A tyrosine set in a long loop marked the binding site on the target, an NHL repeat containing protein from Adineta steineri. A minibinder of 63 residues was edited against this surface. All structures and outcomes here were computed predictions, and none was measured in a laboratory.

Target sequence: MYLPQKSANETNPYSYKQFKLGIEGTHIHEFYQPAGICIDSITGYLYICDRGNYRIQVMTPEGICERVIELFLNSKKKIRLDPVRIALQNNSDHIVCIIGEGDSICLIPKYSNGRVYIDPFYVIDENGLGIKNAAGLALDIQDRIFISDTGHNRIVICAPDGTYITSFSTEGSELGQLQRPCGLDVTNDGAVVVTDPGNKRLHIFGTIPKENDSSNTNTNDSNN

Starting design: NIFQTIAVRFLKEQGLDISDAKFDFDEEEILHKAKVYLEDEDYSEEEQDAVLEQIRKLLRKKQ

In silico complex, binder last:
């Protein structure tokens, strides 16, 4: 199905196009259990986690598949990796994906086409704790990687290369606590917005300074 | 790191998932099983030592 083009007799003062892309399957433009999606803001290209087919389909703004990135584990090359969440780095040519059951991430060359053999990066904190069932992924303007570590009720922050930096929050319903955090985003001034479905609320954490510019400190008042 | 990846996957097959705060394990038994696995997969002695080092580091943090 495609968005019908209304004729000159259209009565709506504004109109929109909508269309259906893909059916279930393994061919290009087909999907199996699709998951995360993001858009390259410069080109308008769509990057779609075709999770059940262990690949990323990259589509033009018009919905034409431009290339396919097939994910394989480098350490055991017949093993496939299923992408779950996806984001594009601003200051490098890499795709960031949460992989599998939300226990690892991959940094994938953005212009890959065909088979990619890659090792997932296991995010491990200072106590040896990995991430669990991570459901949220966002990047800040510095390409730091923010992860909703859903299974541990916390937010994890990594450097652009995937190296663990820190984590914050704990399980609970008090201010500053989370229960099964899911979607997240990072504002341009560094605030972290998290859906907190276990508590039936949104949570906003204060800003992370960009370059020691303290002029934004009053945007960091934590009334969350 | 390919060796960390092999180590993490091996430990998970033993029921030892890095997403858990602590492991309940016998270190000697796990390292022996790892050595047997790595030999069965025809890894070189150099590769085996690298993977075993990664396993030891991960187990140490989970004691």

That tyrosine, target Y122, lay against T5 and V8 of the binder's first helix and I18 of the following loop. Binder I18 and S19 made backbone hydrogen bonds to target G130 and H152, respectively, while the third helix reached target G128. Each candidate was built on the current lead, which was replaced only after a predicted gain.

## Candidate 1: K62L

K62L, in the third helix, was expected to reduce affinity. The lysine had rested on target G128 and hydrogen-bonded to its backbone. A leucine side chain cannot make that bond, which may explain why the binder was no longer placed reliably.

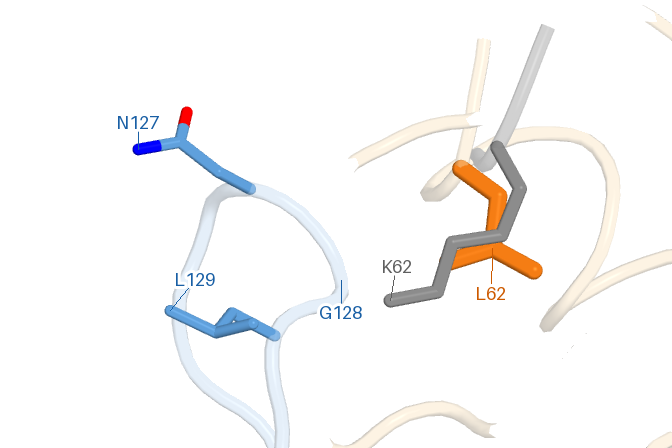
K62L beside target N127, G128 and L129, with the old side chain gray, the new one orange and target residues blue. Throughout, dashed lines are the polar contacts of just the one model drawn; the text follows the consensus of the predictions, so the two can differ.

## Candidate 2: T5H, R9Y, I18G

With T5H and R9Y in the first helix and I18G in the loop, the modelled interaction got weaker. T5 had touched target P120 and Y122, R9 target L73, and I18 target Y122, I124 and G130. No clear binding mode emerged. Glycine removes hydrophobic surface and loosens the backbone, but its effect was not isolated.

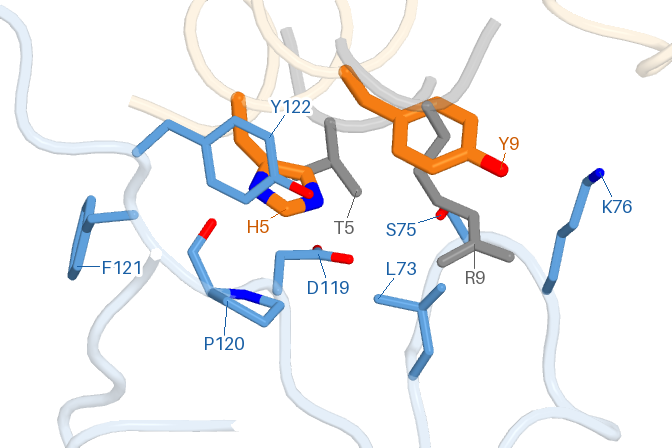
T5H and R9Y near target L73, P120 and Y122.

## Candidate 3: I6V, S19D, A21V

Combining I6V in the first helix with the loop edits S19D and A21V gave a predicted loss. I6 had met target S75, S19 had engaged target K132 and H152, and A21 had grazed target L129. Aspartate might seem suited to K132, but the candidate's placement was too uncertain to explain the result.

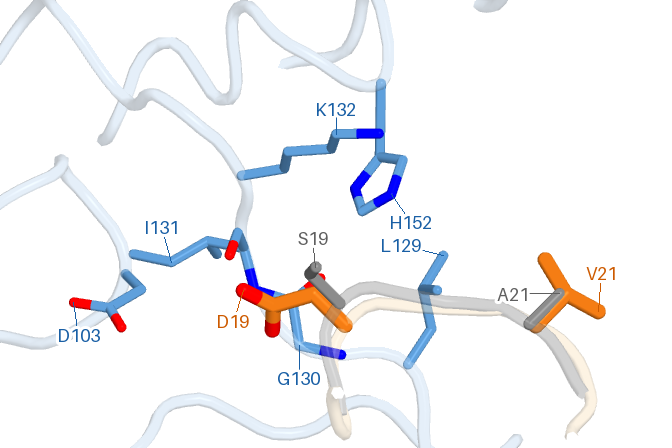
S19D and A21V, laid onto the earlier pose, near target L129, K132 and H152.

## Candidate 4: K62I

K62I was expected to make a weaker binder. Like leucine, isoleucine offered no side-chain donor for the backbone of target G128, and the complex was again poorly defined. Together, these edits suggested that the position needed a polar tip.

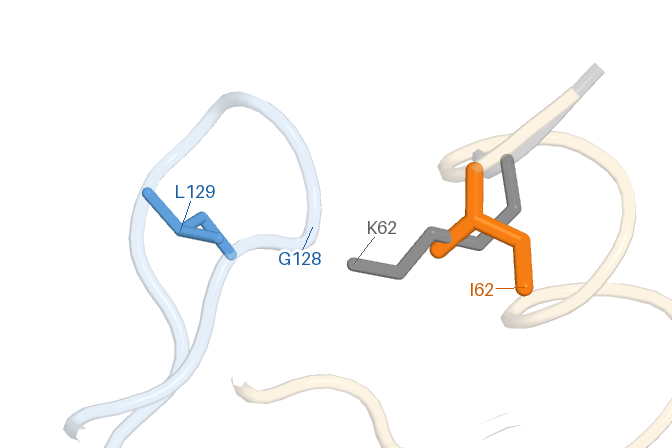
K62I beside target G128 and L129.

## Candidate 5: T5Y, I18V

T5Y and I18V together were expected to enhance affinity, and this candidate became the current lead. Y5 kept threonine's contacts with target P120 and Y122 and added L73 and F121. V18 gave up isoleucine's packing but preserved the backbone bond to target G130. Binder Q4 gained a hydrogen bond to the backbone of target Y122, and binder R9 moved from target L73 to Y122. A broad aromatic ring plausibly suited this hydrophobic patch, although neither edit was tested alone.

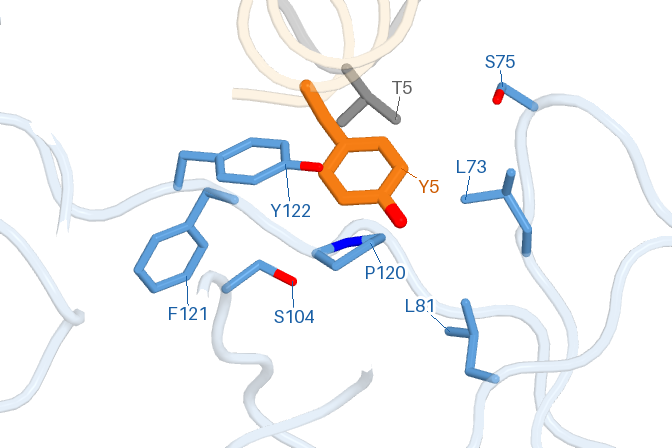
T5Y among target L73, P120, F121 and Y122.

## Candidate 6: S19A, K62R

S19A with K62R brought a predicted gain, and both were carried forward. Alanine still lay against target K132 and bonded to H152 through its backbone, so the serine hydroxyl appeared dispensable. Arginine, a hydrogen-bond donor like lysine, preserved the interactions with target G128. Binder Y5 lost its contact with target F121, and the contacts did not explain the gain.

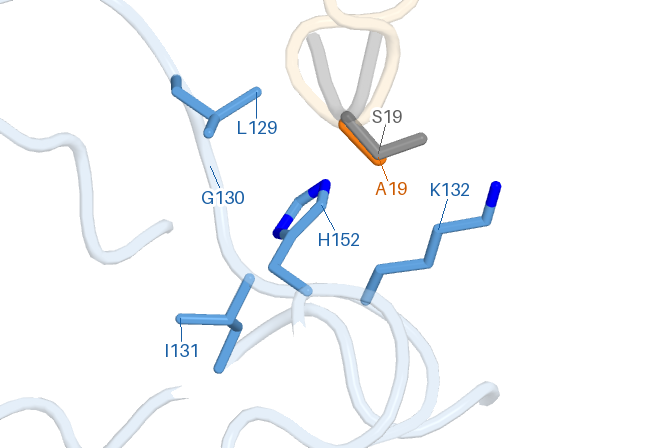
S19A near target G130, K132 and H152.

## Candidate 7: K12R

K12R, in the first helix, left predicted affinity about the same and was not kept. In the current lead the lysine formed a salt bridge with target E101, whereas arginine paired with target D103. The exchange of acidic partners was apparently even.

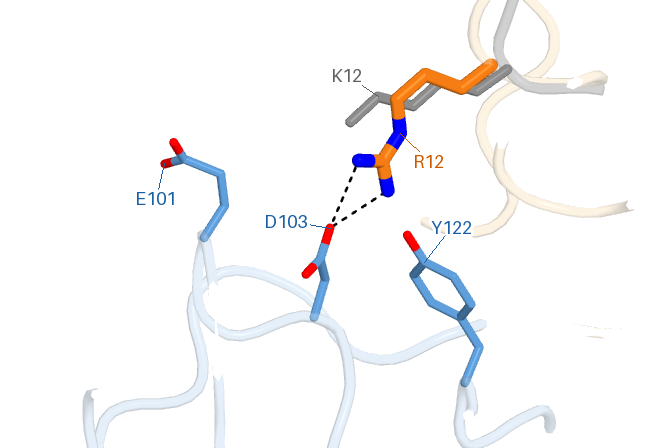
K12R with target E101, D103 and Y122.

## Candidate 8: E41A

After E41A, in the second helix, the modelled interaction was essentially unchanged, and the current lead stood. Glutamate had only brushed target K76 and alanine made no lasting contact, so there was probably little to lose.

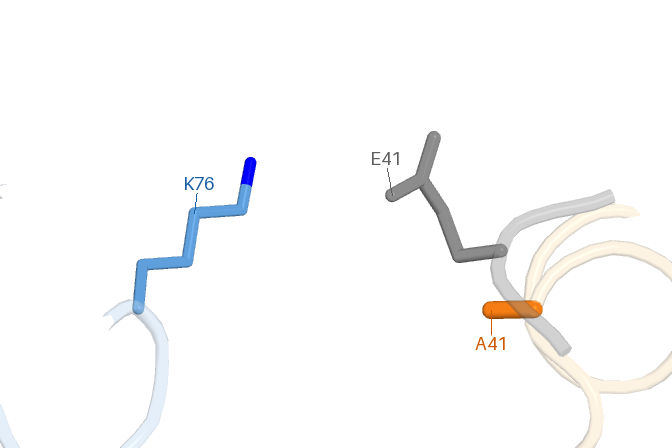
E41A near target K76.

## Candidate 9: Y5L, V8L, A21Q

Y5L, V8L and A21Q produced a large predicted loss. Y5 had covered target L73, P120 and Y122, V8 had also leaned on Y122, and A21 had skimmed target L129. The candidate found no dependable position. Reshaping the helix face over Y122 was a plausible cause, though glutamine may have contributed.

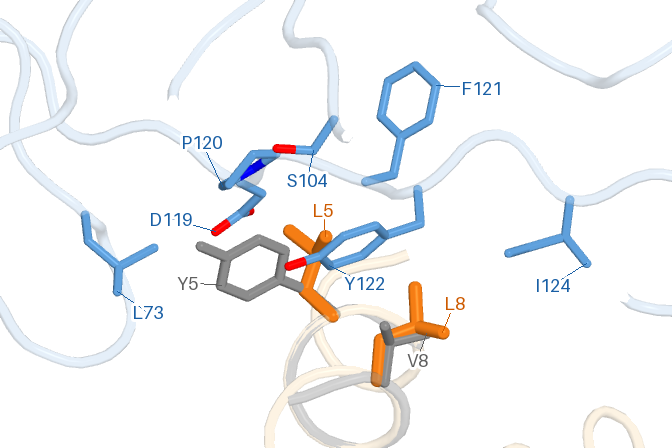
Y5L and V8L, laid onto the earlier pose, near target L73, P120 and Y122.

## Candidate 10: N1R

With N1R, at the binder's amino terminus, the modelled interaction got stronger, and the edit was kept. Asparagine had scarcely reached target P120 and F121. Arginine lay against F121 and hydrogen-bonded to the backbone of target D161, probably owing to its length and polar tip. Binder R9 also gained a hydrogen bond to target Y122, while binder V18 lost a contact with target I124 that came and went between models.

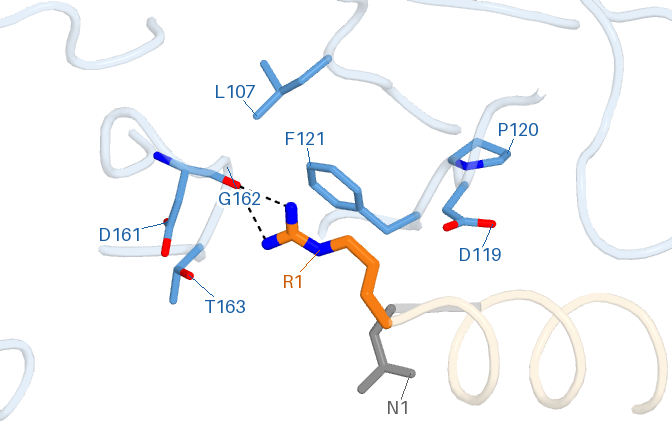
N1R near target P120, F121 and D161.

## Candidate 11: F23W

The loop edit F23W was expected to enhance affinity and joined the current lead. Neither ring touched the target consistently, and binder R62 lost its packing against target G128, so the contacts offered no explanation. An effect on the binder's own loop was possible.

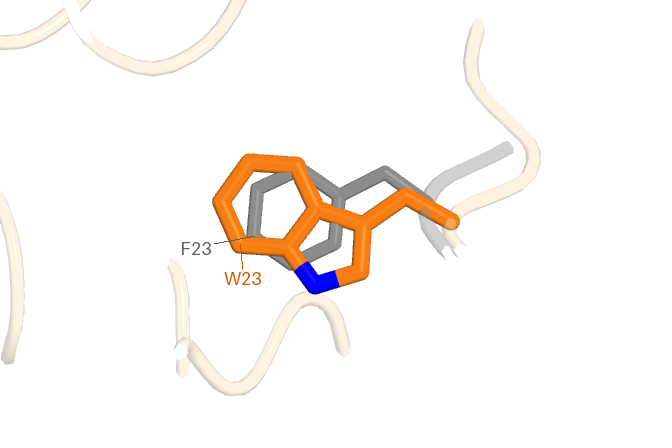
F23W, with no target residue close enough to be drawn.

## Candidate 12: R9E, A21K, D42G

The candidate carrying R9E, A21K and D42G was expected to be a stronger binder and became the current lead. E9 retained the hydrogen bond to target Y122 without arginine's packing. K21 settled against target L129, which alanine had hardly reached. In a later loop, G42 made a backbone hydrogen bond to target K76, where aspartate had lacked a stable contact. Binder R62 also regained its packing on target G128. Lysine's reach and glycine's flexibility may both have helped, but no single edit could be credited.

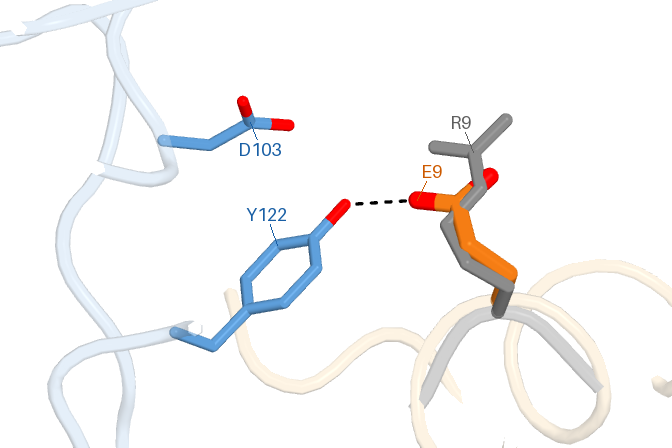
R9E beside target D103 and Y122.

## Candidate 13: K21I

K21I was expected to reduce affinity sharply. The contact with target L129 disappeared, the binder shifted, and its Q4 and R62 stopped packing on target Y122 and G128, respectively. Lysine's long, flexible chain probably reached L129 in a way that shorter, branched isoleucine could not, despite being more hydrophobic.

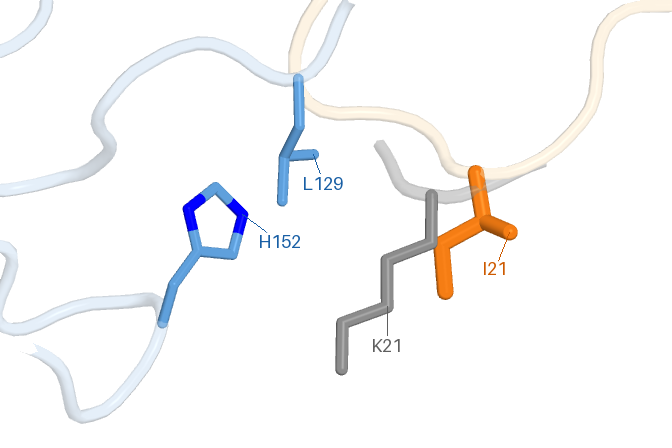
K21I near target L129 and H152.

## Candidate 14: Q4Y, K12N, V18W

With Q4Y, K12N and V18W, the modelled interaction got much weaker. Q4 had bonded to the backbone of target Y122, K12 had paired with target D103, and V18 had nestled among target Y122, I124 and G130. No convincing arrangement remained. The lost charge, a disturbed hydrogen bond or crowding by tryptophan could each have contributed.

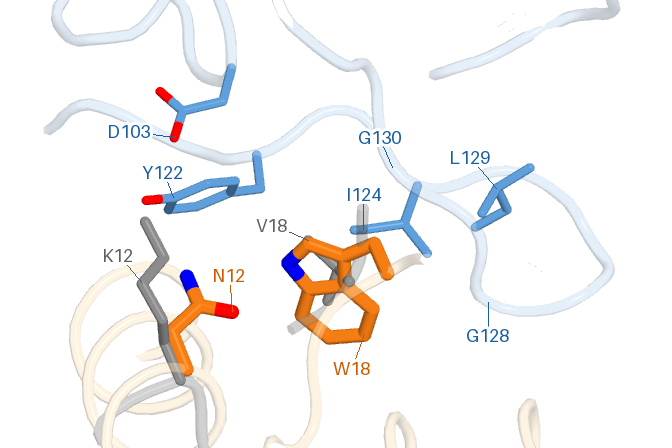
V18W and K12N, laid onto the earlier pose, near target D103, Y122, I124 and G130.

## Candidate 15: R1F, D20K

R1F and the loop edit D20K led to a predicted loss. Phenylalanine still met target F121 but lacked arginine's hydrogen bond to target D161. Binder position 20 only grazed target L129 before and after, making the missing bond the likelier, though unproven, cause.

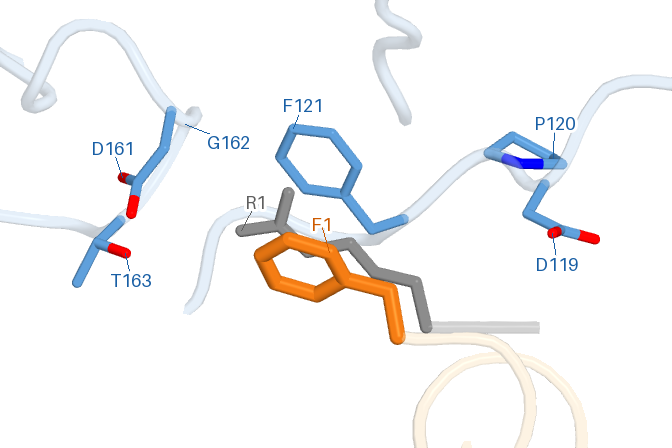
R1F near target F121 and D161.

## Candidate 16: E41K

E41K made no appreciable difference to expected affinity and was not adopted. In the current lead, glutamate formed a salt bridge with target K77, whereas lysine placed a like charge near target K76. The contacts did not explain this tolerance, although solvent may have screened the charges.

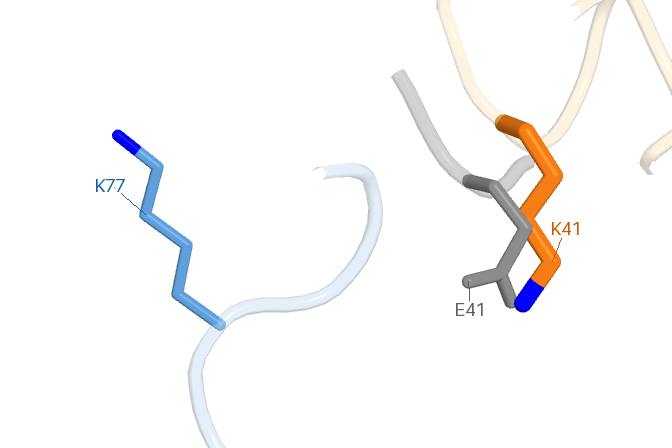
E41K near target K77.

## The final design

Candidate 12 was the best overall and was expected to be a far stronger binder than the starting design. It carried N1R, T5Y, R9E, I18V, S19A, A21K, F23W, D42G and K62R.

Final sequence: RIFQYIAVEFLKEQGLDVADKKWDFDEEEILHKAKVYLEDEGYSEEEQDAVLEQIRKLLRKRQ

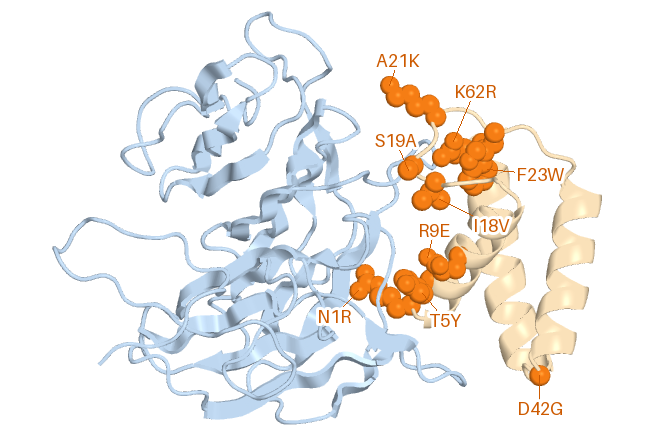
The final complex, with the target pale blue, the binder pale orange and side chains that differ from the start as orange spheres.

## What the predictions favored

The predictions favored a first helix fitted around target Y122: an aromatic residue at binder position 5 spanning target L73 and P120, a compact valine at 8, and hydrogen-bonding side chains at 4 and 9. Either lysine or arginine at 12 suited the neighbouring target acids. In the binder's loop, modest side chains at 18 and 19 accompanied backbone bonds to target G130 and H152, as glycine at 42 did with target K76. Most of these preferences rested on combined edits.

Single edits supported long side chains with polar tips: arginine at 1 for target F121 and D161, lysine at 21 for target L129, and lysine at 62 for the backbone of target G128, where arginine also served. Tryptophan at 23 was favored without steady contact, while the charge at 41 mattered little. The clearest choices to avoid were leucine or isoleucine at 62 and isoleucine at 21. Less certainly, the predictions disfavored phenylalanine at 1, histidine or leucine at 5, a neutral residue at 12, and glycine or tryptophan at 18.